# Substitutions in an antibody Fv against a Micromonospora DUF397 protein

The starting design is an antibody Fv of 223 residues, and it has no reliably predicted way of sitting on its target, a DUF397 domain-containing protein from Micromonospora. Every structure and binding effect here is a prediction model's best guess, and none has been measured.

Target sequence: MTSYPTTPCGSCKQPVIWTVTDKSKRMPVDAQPTADGTVALTVDGSQVRSRVVEAKFRFGRKDLHKAHFSSCPQAKTWRRR

Starting design: VH: QVQLQESGPGLVKPSETLSLTCTVSGFSLTNDDLHWVRQAPGKGLEWLGVILSNGVTDYNTPFTSRLTISVDTSKNQFSLKLSSVTAADTAVYYCARESVEEDDHWGQGTLVTVSS VL: EIVLTQSPDFQSVTPKEKVTITCRASQSVYSFLHWYQQKPDQSPKLLIKHASILESGIPSRFSGSGSGTDFTLTINSLEAEDAATYYCQQLRGFTSTFGQGTKLEIK

Backbone model:
Amino acid sequence: MTSYPTTPCGSCKQPVIWTVTDKSKRMPVDAQPTADGTVALTVDGSQVRSRVVEAKFRFGRKDLHKAHFSSCPQAKTWRRR
Amino acid sequence: QVQLQESGPGLVKPSETLSLTCTVSGFSLTNDDLHWVRQAPGKGLEWLGVILSNGVTDYNTPFTSRLTISVDTSKNQFSLKLSSVTAADTAVYYCARESVEEDDHWGQGTLVTVSS
Amino acid sequence: EIVLTQSPDFQSVTPKEKVTITCRASQSVYSFLHWYQQKPDQSPKLLIKHASILESGIPSRFSGSGSGTDFTLTINSLEAEDAATYYCQQLRGFTSTFGQGTKLEIK
Repeated sequence: MTSYPTTPCGSCKQPVIWTVTDKSKRMPVDAQPTADGTVALTVDGSQVRSRVVEAKFRFGRKDLHKAHFSSCPQAKTWRRR
Repeated sequence: QVQLQESGPGLVKPSETLSLTCTVSGFSLTNDDLHWVRQAPGKGLEWLGVILSNGVTDYNTPFTSRLTISVDTSKNQFSLKLSSVTAADTAVYYCARESVEEDDHWGQGTLVTVSS
Repeated sequence: EIVLTQSPDFQSVTPKEKVTITCRASQSVYSFLHWYQQKPDQSPKLLIKHASILESGIPSRFSGSGSGTDFTLTINSLEAEDAATYYCQQLRGFTSTFGQGTKLEIK
């Protein structure tokens, strides 16, 4: 199941998927998986859940998403992790 | 521990611009989203808009022409400007932090009265 | 815009009773629905996040259920300190809305 509900970013209009982290926080990810993605998604009932995958476990993954905070055209690059 | 404090003039004249500041104190290196919410006396909560930690904004539809939310990272301050105010804009204004890693926080609120 | 309609607007309740408050969304918000408690002259306090997850430090007599368009906040055995106004909030995307509120008073 790879079709997730999406919402356009109000600023850049890119489609994002709003997810729930393992700390029960909202995190927007780009809808399109990318080669440099870091976030794995799963469906858990009515939620799309997200988890950041450590770099050593990303090899060969094509299903990882990029956090929208880092991909938005207006984004500042300075961030904690 | 993170604290949020709203500040600004308590009285604004009709047709002028309401300006508020939300100062974040305490040490934080995490990405946060800051929301502005208001509450007219005796009424419910009204969401105004959000600024993401990367500077991206989004606003409640009725306010898109009057509202500007911004951040000054050198001062750890978020700002709200609401232009062309009327008595209907009289409310307690809150800033609230949504964090991807830490607990959410609300400021204590600041009352702004629009009166001639 | 996604409109949230709470029911009832007001309820006078006896301590120890079970109280149920509903929130209906005009379109699906999936599980992106929070519940807040607000007492006079205070900031809103988060009770339930993502429809059913109890916030840390909130008494277990509070619970939430639902998904999509129909949501319920339950107070299983009302305490006197639970007299407050309760709001639902949807955060399906970048923008948000609140319900109109439900005021609970103690008889």

Binder residues are labeled VH or VL and numbered sequentially along each chain, without an antibody numbering scheme. Each design is made from the best design so far and compared with it.

## Design 1: VL L91D

This substitution puts a negative charge in place of VL Leu91 in CDR-L3, whose partners in the starting design are unknown. Should L91D be made, recognition of the target is predicted to stay about the same. The Fv still finds no definite position, so the leucine stays.

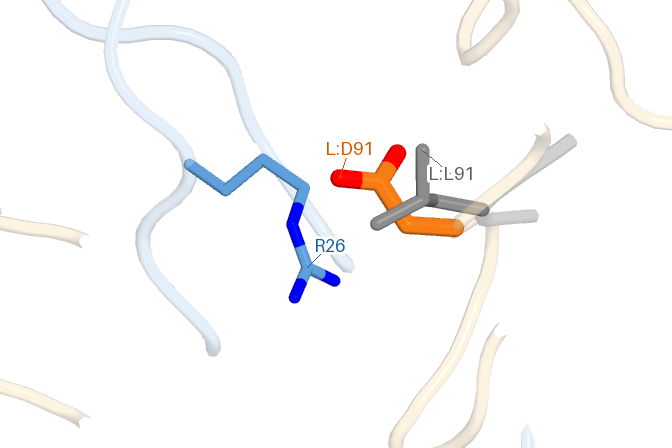
VL L91D is shown near target Arg26, with the old side chain in gray, the new one in orange and the target in blue. The close-ups each come from a single predicted structure, whose polar contacts are dashed; the discussion ignores those that don't recur across predictions.

## Design 2: VL Y30F

VL Tyr30 in CDR-L1, which has no dependable contacts, loses its hydroxyl and keeps its ring. From what the model says, Y30F likely has little effect on binding. Placement remains uncertain, so there is no telling what the ring faces, and the substitution is dropped.

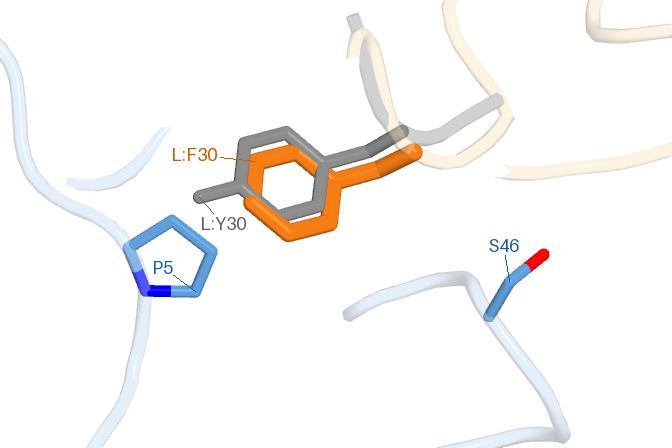
VL Y30F is shown with target Pro5 and Ser46.

## Design 3: VH E98R / VL G93I

The charge of VH Glu98 in CDR-H3 is reversed, and flexible VL Gly93 in CDR-L3 gains a branched side chain. Neither has an identifiable partner at the start. With both in place, predicted binding is weaker than for the starting design. There is no trustworthy pose to explain this or to single out either substitution, and both are discarded.

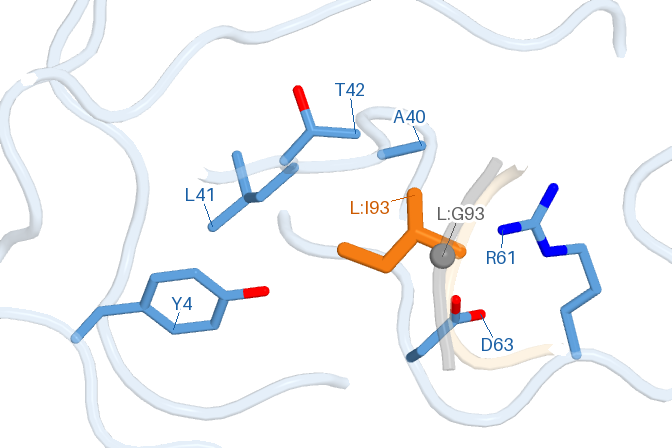
VL G93I is shown with the old binder laid onto the new pose, near target residues including Tyr4, Leu41, Arg61 and Asp63.

## Design 4: VL T95P

Proline replaces VL Thr95 in CDR-L3, whose contacts are likewise undefined. The binder carrying T95P is predicted to underperform the starting design. Proline restricts the backbone and removes an amide hydrogen, which may disturb the loop, though the unsettled complex cannot confirm that. Threonine is retained.

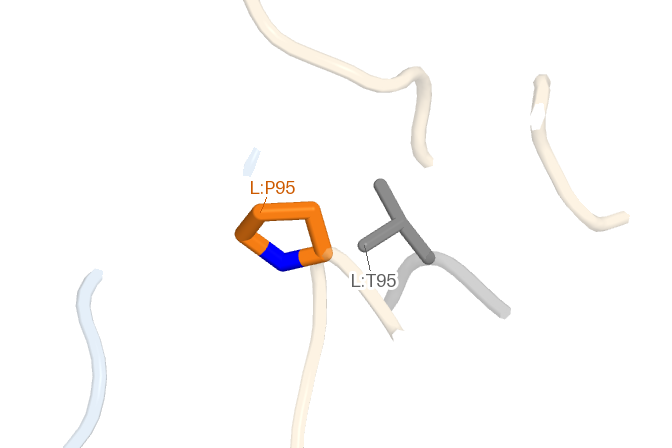
VL T95P is shown with no target residue near enough to draw.

## Design 5: VL G93L / VL F94Y

Two CDR-L3 neighbors without established contacts change together: VL Gly93 gains bulk and VL Phe94 gains a hydroxyl. When the pair is modeled, the complex is destabilized. Crowding in the loop is conceivable, but the pose is too doubtful to give a reason. Neither is kept.

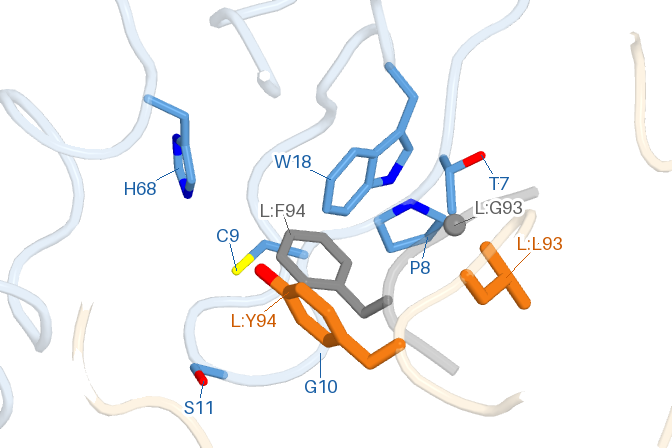
VL G93L/F94Y is shown with target Thr7 through Ser11, Trp18 and His68.

## Design 6: VH N54D / VL F94P

VH Asn54 in CDR-H2 turns from an amide into an acid, and VL Phe94 trades its aromatic ring for proline. What they touch in the starting design is unclear. Should both be made, recognition is expected to deteriorate. The Fv again fails to settle, leaving the cause open, and the starting design remains the best so far.

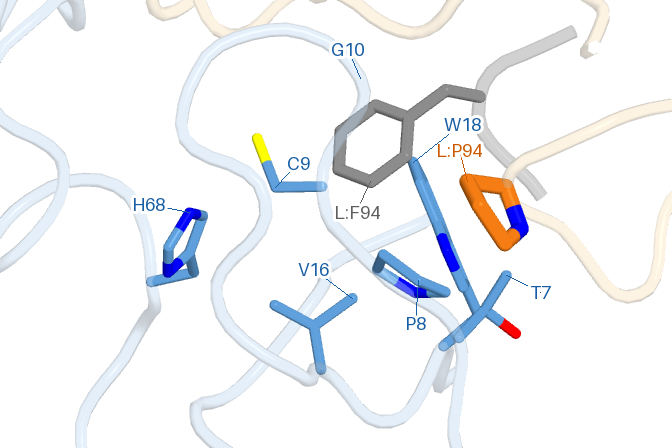
VL F94P is shown among target residues including Pro8, Cys9, Val16, Trp18 and His68.

## Design 7: VH S53T / VL I53V

VH Ser53 in CDR-H2 gains a methyl group, while VL Ile53 in CDR-L2 is shortened by a carbon. Neither has reliable contacts beforehand. From what the model says, the pair likely enhances binding, and this becomes the best design so far.

There is now a pose worth interpreting. VH Thr53 hydrogen-bonds through its backbone to target Trp78, and VL Val53 grazes target Ser24. A β-branched threonine might steady CDR-H2, but the two substitutions arrive together, so neither can take the credit. Both are carried forward.

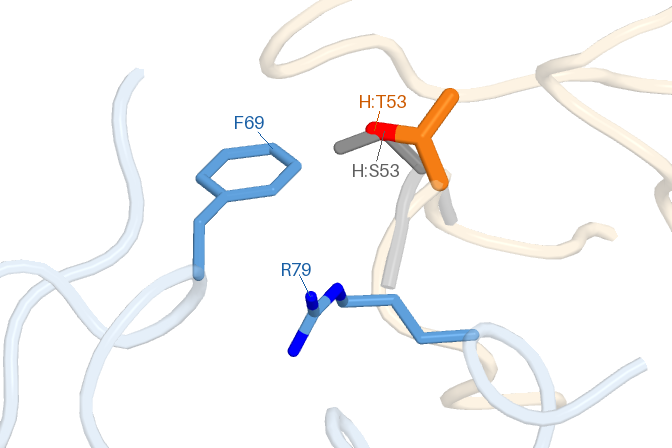
VH S53T is shown with target Phe69 and Arg79.

## Design 8: VH D33M

VH Asp33 in CDR-H1 forms a salt bridge with target Arg26, and methionine replaces it with a longer, uncharged side chain. With D33M in place, predicted binding is far stronger than for the best design so far, and the substitution is kept.

VH Met33 lies against target Trp18, Arg26 and Phe69. Elsewhere, the backbone of VH Ser99 gains a hydrogen bond to target Lys25, and VL Lys49 no longer has its positive charge close to that same lysine. VH Glu98 stops packing against target Arg26, though it has a salt bridge to it in the new complex.

The likely explanation is that this spot is more hydrophobic than the arginine suggests. A flexible methionine can fit against aromatic rings and the arginine's aliphatic stem, whereas aspartate pays to shed water there. With VH Glu98 supplying a countercharge, the old salt bridge is probably dispensable.

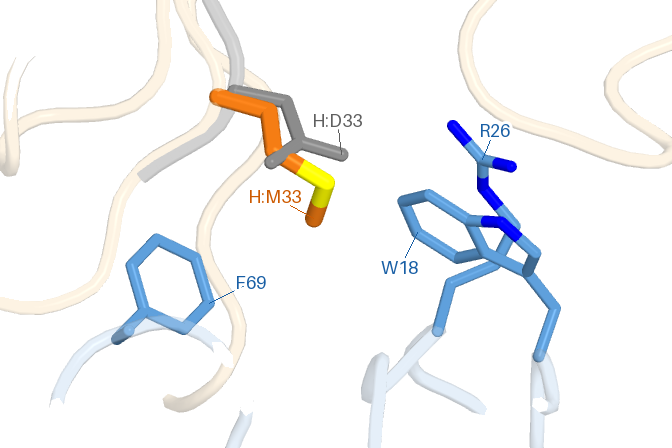
VH D33M is shown with target Trp18, Arg26 and Phe69.

## Design 9: VH V100S / VL R92M

VH Val100 in CDR-H3 rests on target Met27 and Phe69, while VL Arg92 in CDR-L3 only brushes target Thr7, Trp18 and Arg26. When serine and methionine are modeled in their respective places, the complex is destabilized, so Design 8 stands.

VH Ser100 keeps the contact with target Met27 and hydrogen-bonds to the Arg26 backbone, but leaves Phe69. VL Met92 skims target Pro5 and Thr7. Around target Lys25, the VH Ser99 bond disappears and the like charge of VL Lys49 returns. VL Ser31 moves its hydrogen bond from target Gln47 to Ser46, and VL Phe94 leaves target His68. A new polar bond plausibly fails to repay the lost hydrophobic cover, although either substitution could be responsible.

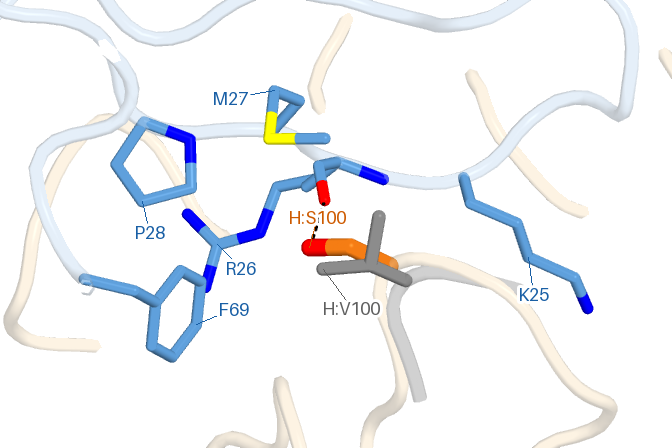
VH V100S is shown with target Lys25 through Pro28 and Phe69.

## Design 10: VH D103Q

VH Asp103 in CDR-H3, in marginal contact with target Lys25, becomes a neutral glutamine. When D103Q is modeled, the complex is essentially unaffected. The glutamine is just as peripheral, and VL Phe94 loses contact with target His68. The charge probably matters little because neighboring VH Asp104 makes the salt bridge to that lysine. The substitution is not adopted.

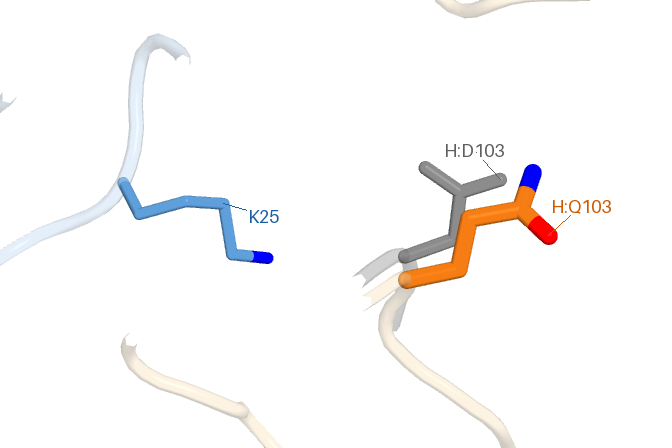
VH D103Q is shown with target Lys25.

## Design 11: VL V53T / VL G93N

VL Val53 lightly touches target Ser24, and VL Gly93 hydrogen-bonds through its backbone to target Arg26. Should V53T/G93N be made, recognition is expected to continue much as before.

VL Thr53 remains at the fringe by target Ser24. VL Asn93 preserves the backbone bond, and both it and VL Phe94 now reach target Thr7. There seems to be room for a side chain here, though the added contact brings no evident net gain. Neither substitution goes forward.

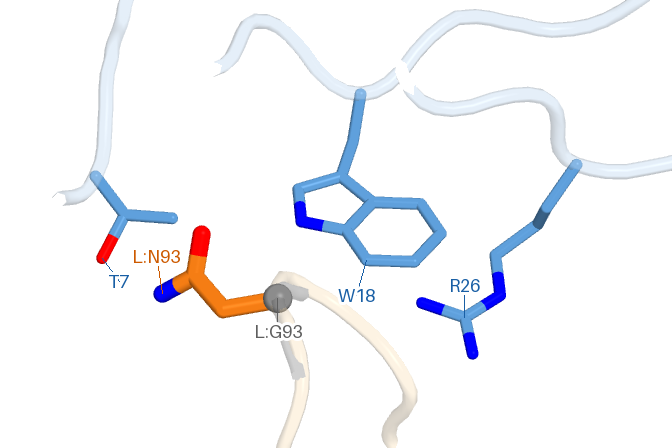
VL G93N is shown with target Thr7, Trp18 and Arg26.

## Design 12: VL Y30H / VL L91T

VL Tyr30 leans on target Pro5, and VL Leu91 both packs against target Arg26 and bonds to it through its own backbone. From what the model says, Y30H/L91T likely leaves binding about the same.

The replacements keep these contacts, although VL His50 no longer packs against target Arg26. Histidine still offers the proline a flat ring, and a backbone bond needs no particular side chain, which probably explains the tolerance. Design 8 remains the best so far.

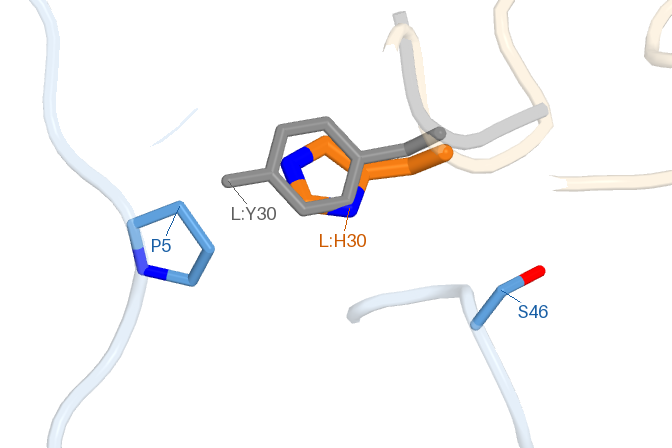
VL Y30H is shown with target Pro5 and Ser46.

## Design 13: VH L52I / VL G93V

VH Leu52 in CDR-H2 sits against target Phe69, and VL Gly93 has its backbone bond to target Arg26. Both become β-branched. With L52I/G93V in place, predicted binding is far weaker than for the best design so far, and the pair is rejected.

VH Ile52 still meets target Phe69, but VH Asn31 no longer does, and VH Asn54 loses its bond to the target His68 backbone. VL Val93 touches target Thr7 and gives up the Arg26 bond. VL Ser31 now bonds to target Ser46 and merely packs against Gln47, while VL Phe32 reaches target Thr19. Branching close to the backbone may distort either loop, and the two effects cannot be separated.

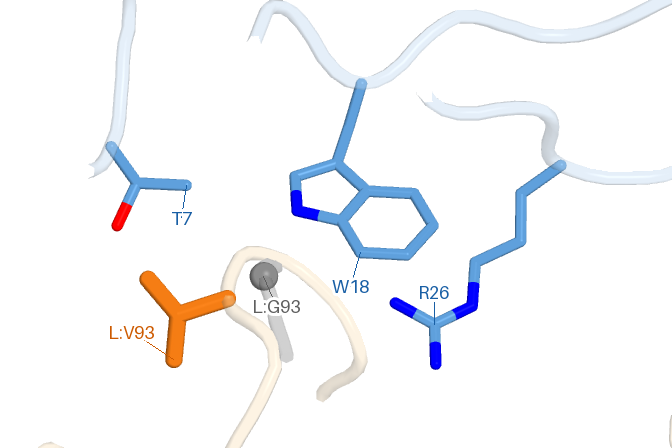
VL G93V is shown with target Thr7, Trp18 and Arg26.

## Design 14: VH L52Y

VH Leu52, lying against target Phe69, now changes alone to tyrosine. The binder carrying L52Y is expected to underperform the best design so far, so leucine stays.

The ring contacts target Trp18 as well as Phe69, and VL Phe32 and Phe94 pick up target Thr19 and Thr7, respectively. However, VH Asn31 leaves target Phe69, and the hydrogen bonds from VH Asn54 to target His68 and VH Thr57 to target Ser11 are lost. The VH Asn31 and Asn54 losses also appear in Design 13, suggesting that leucine's shape lets its neighbors seat properly.

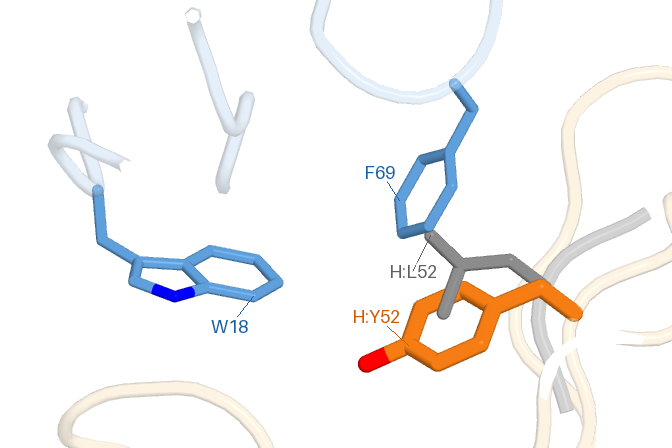
VH L52Y is shown with target Trp18 and Phe69.

## Design 15: VL H50F

VL His50 in CDR-L2 nestles against target Val20, Ser24 and Arg26 and hydrogen-bonds to the Ser24 backbone. When H50F is modeled, the complex is about as stable as before.

Phenylalanine keeps the packing and adds target Lys25, but its ring cannot make the hydrogen bond. VL Lys49, a framework residue, switches from packing against target Ser24 to bonding with its backbone, which may compensate. Histidine is retained.

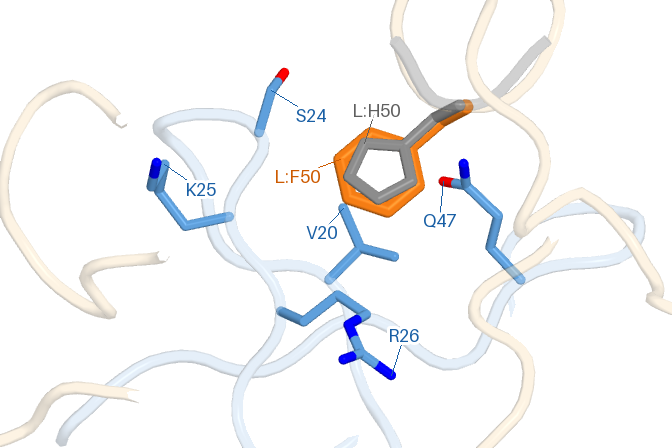
VL H50F is shown with target Val20, Ser24, Lys25, Arg26 and Gln47.

## Design 16: VL H50Y

The same VL His50, with its packing and its bond to the target Ser24 backbone, becomes tyrosine. Should H50Y be made, recognition is predicted to deteriorate sharply, so it is not kept.

Tyrosine packs against the same residues as phenylalanine and bonds to the target Arg26 backbone. VL Phe32 gains target Thr19, and VL Phe94 loses target His68, a loss tolerated in Design 10. These contacts do not explain so large a drop. Possibly the extra hydroxyl fits poorly, or it matters that nothing replaces the bond to target Ser24.

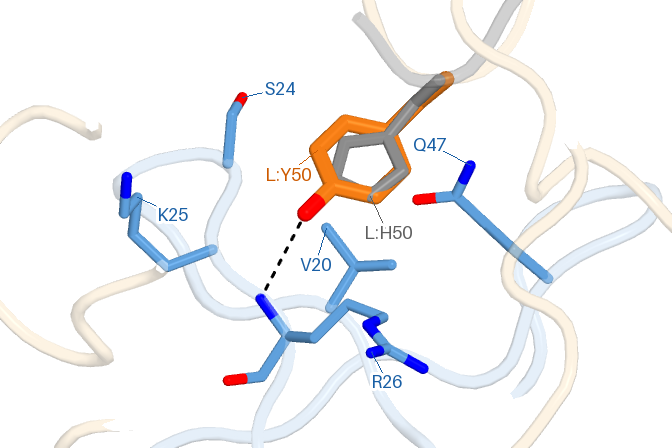
VL H50Y is shown with target Val20, Ser24, Lys25, Arg26 and Gln47.

## The resulting design

The overall best is Design 8, carrying VH D33M / VH S53T / VL I53V. It is predicted to bind far better than the starting design, with moderate confidence in the interface.

Its sequence: VH: QVQLQESGPGLVKPSETLSLTCTVSGFSLTNDMLHWVRQAPGKGLEWLGVILTNGVTDYNTPFTSRLTISVDTSKNQFSLKLSSVTAADTAVYYCARESVEEDDHWGQGTLVTVSS VL: EIVLTQSPDFQSVTPKEKVTITCRASQSVYSFLHWYQQKPDQSPKLLIKHASVLESGIPSRFSGSGSGTDFTLTINSLEAEDAATYYCQQLRGFTSTFGQGTKLEIK

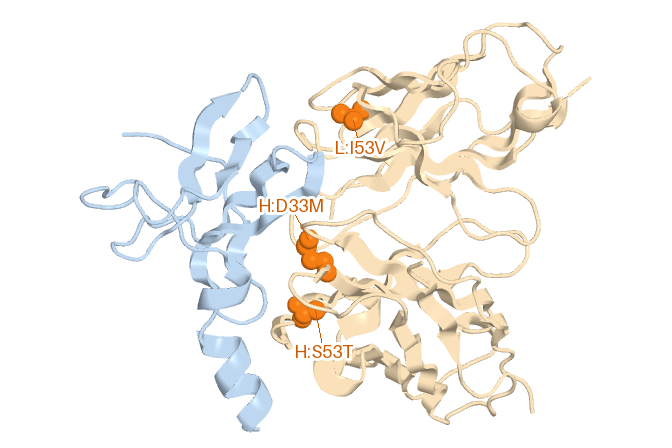
The whole complex is shown with the target in pale blue, the binder in pale orange and the side chains that differ from the start as orange spheres.

## What this target wants from a binder

The predictions favor well-fitted hydrophobic side chains over target Trp18 and Phe69. Methionine at VH 33 is the clearest case, supported by VH Leu52 and Val100 on the phenylalanine and VL Phe32 and Phe94 on the tryptophan.

Around that patch, the favored design pairs acids with the target's basic residues: VH Glu98 with Arg26 and VH Asp104 with Lys25. Backbone hydrogen bonds reinforce these, from VL 91 and 93 to the arginine and from VH 99 and 102 to the lysine. VH Asn54 and Thr57 tie CDR-H2 to the target near His68 and Ser11.

VL 50 accepts histidine or phenylalanine. VL His30, Thr53, Thr91 and Asn93 and VH Gln103 are tolerated in the combinations tried, without predicted benefit. The predictions argue against tyrosine at VL 50 or VH 52. More tentatively, they disfavor proline at VL 94 or 95, branched hydrophobic residues at VL 93 and serine at VH 100, since that evidence comes from paired substitutions or uncertain poses.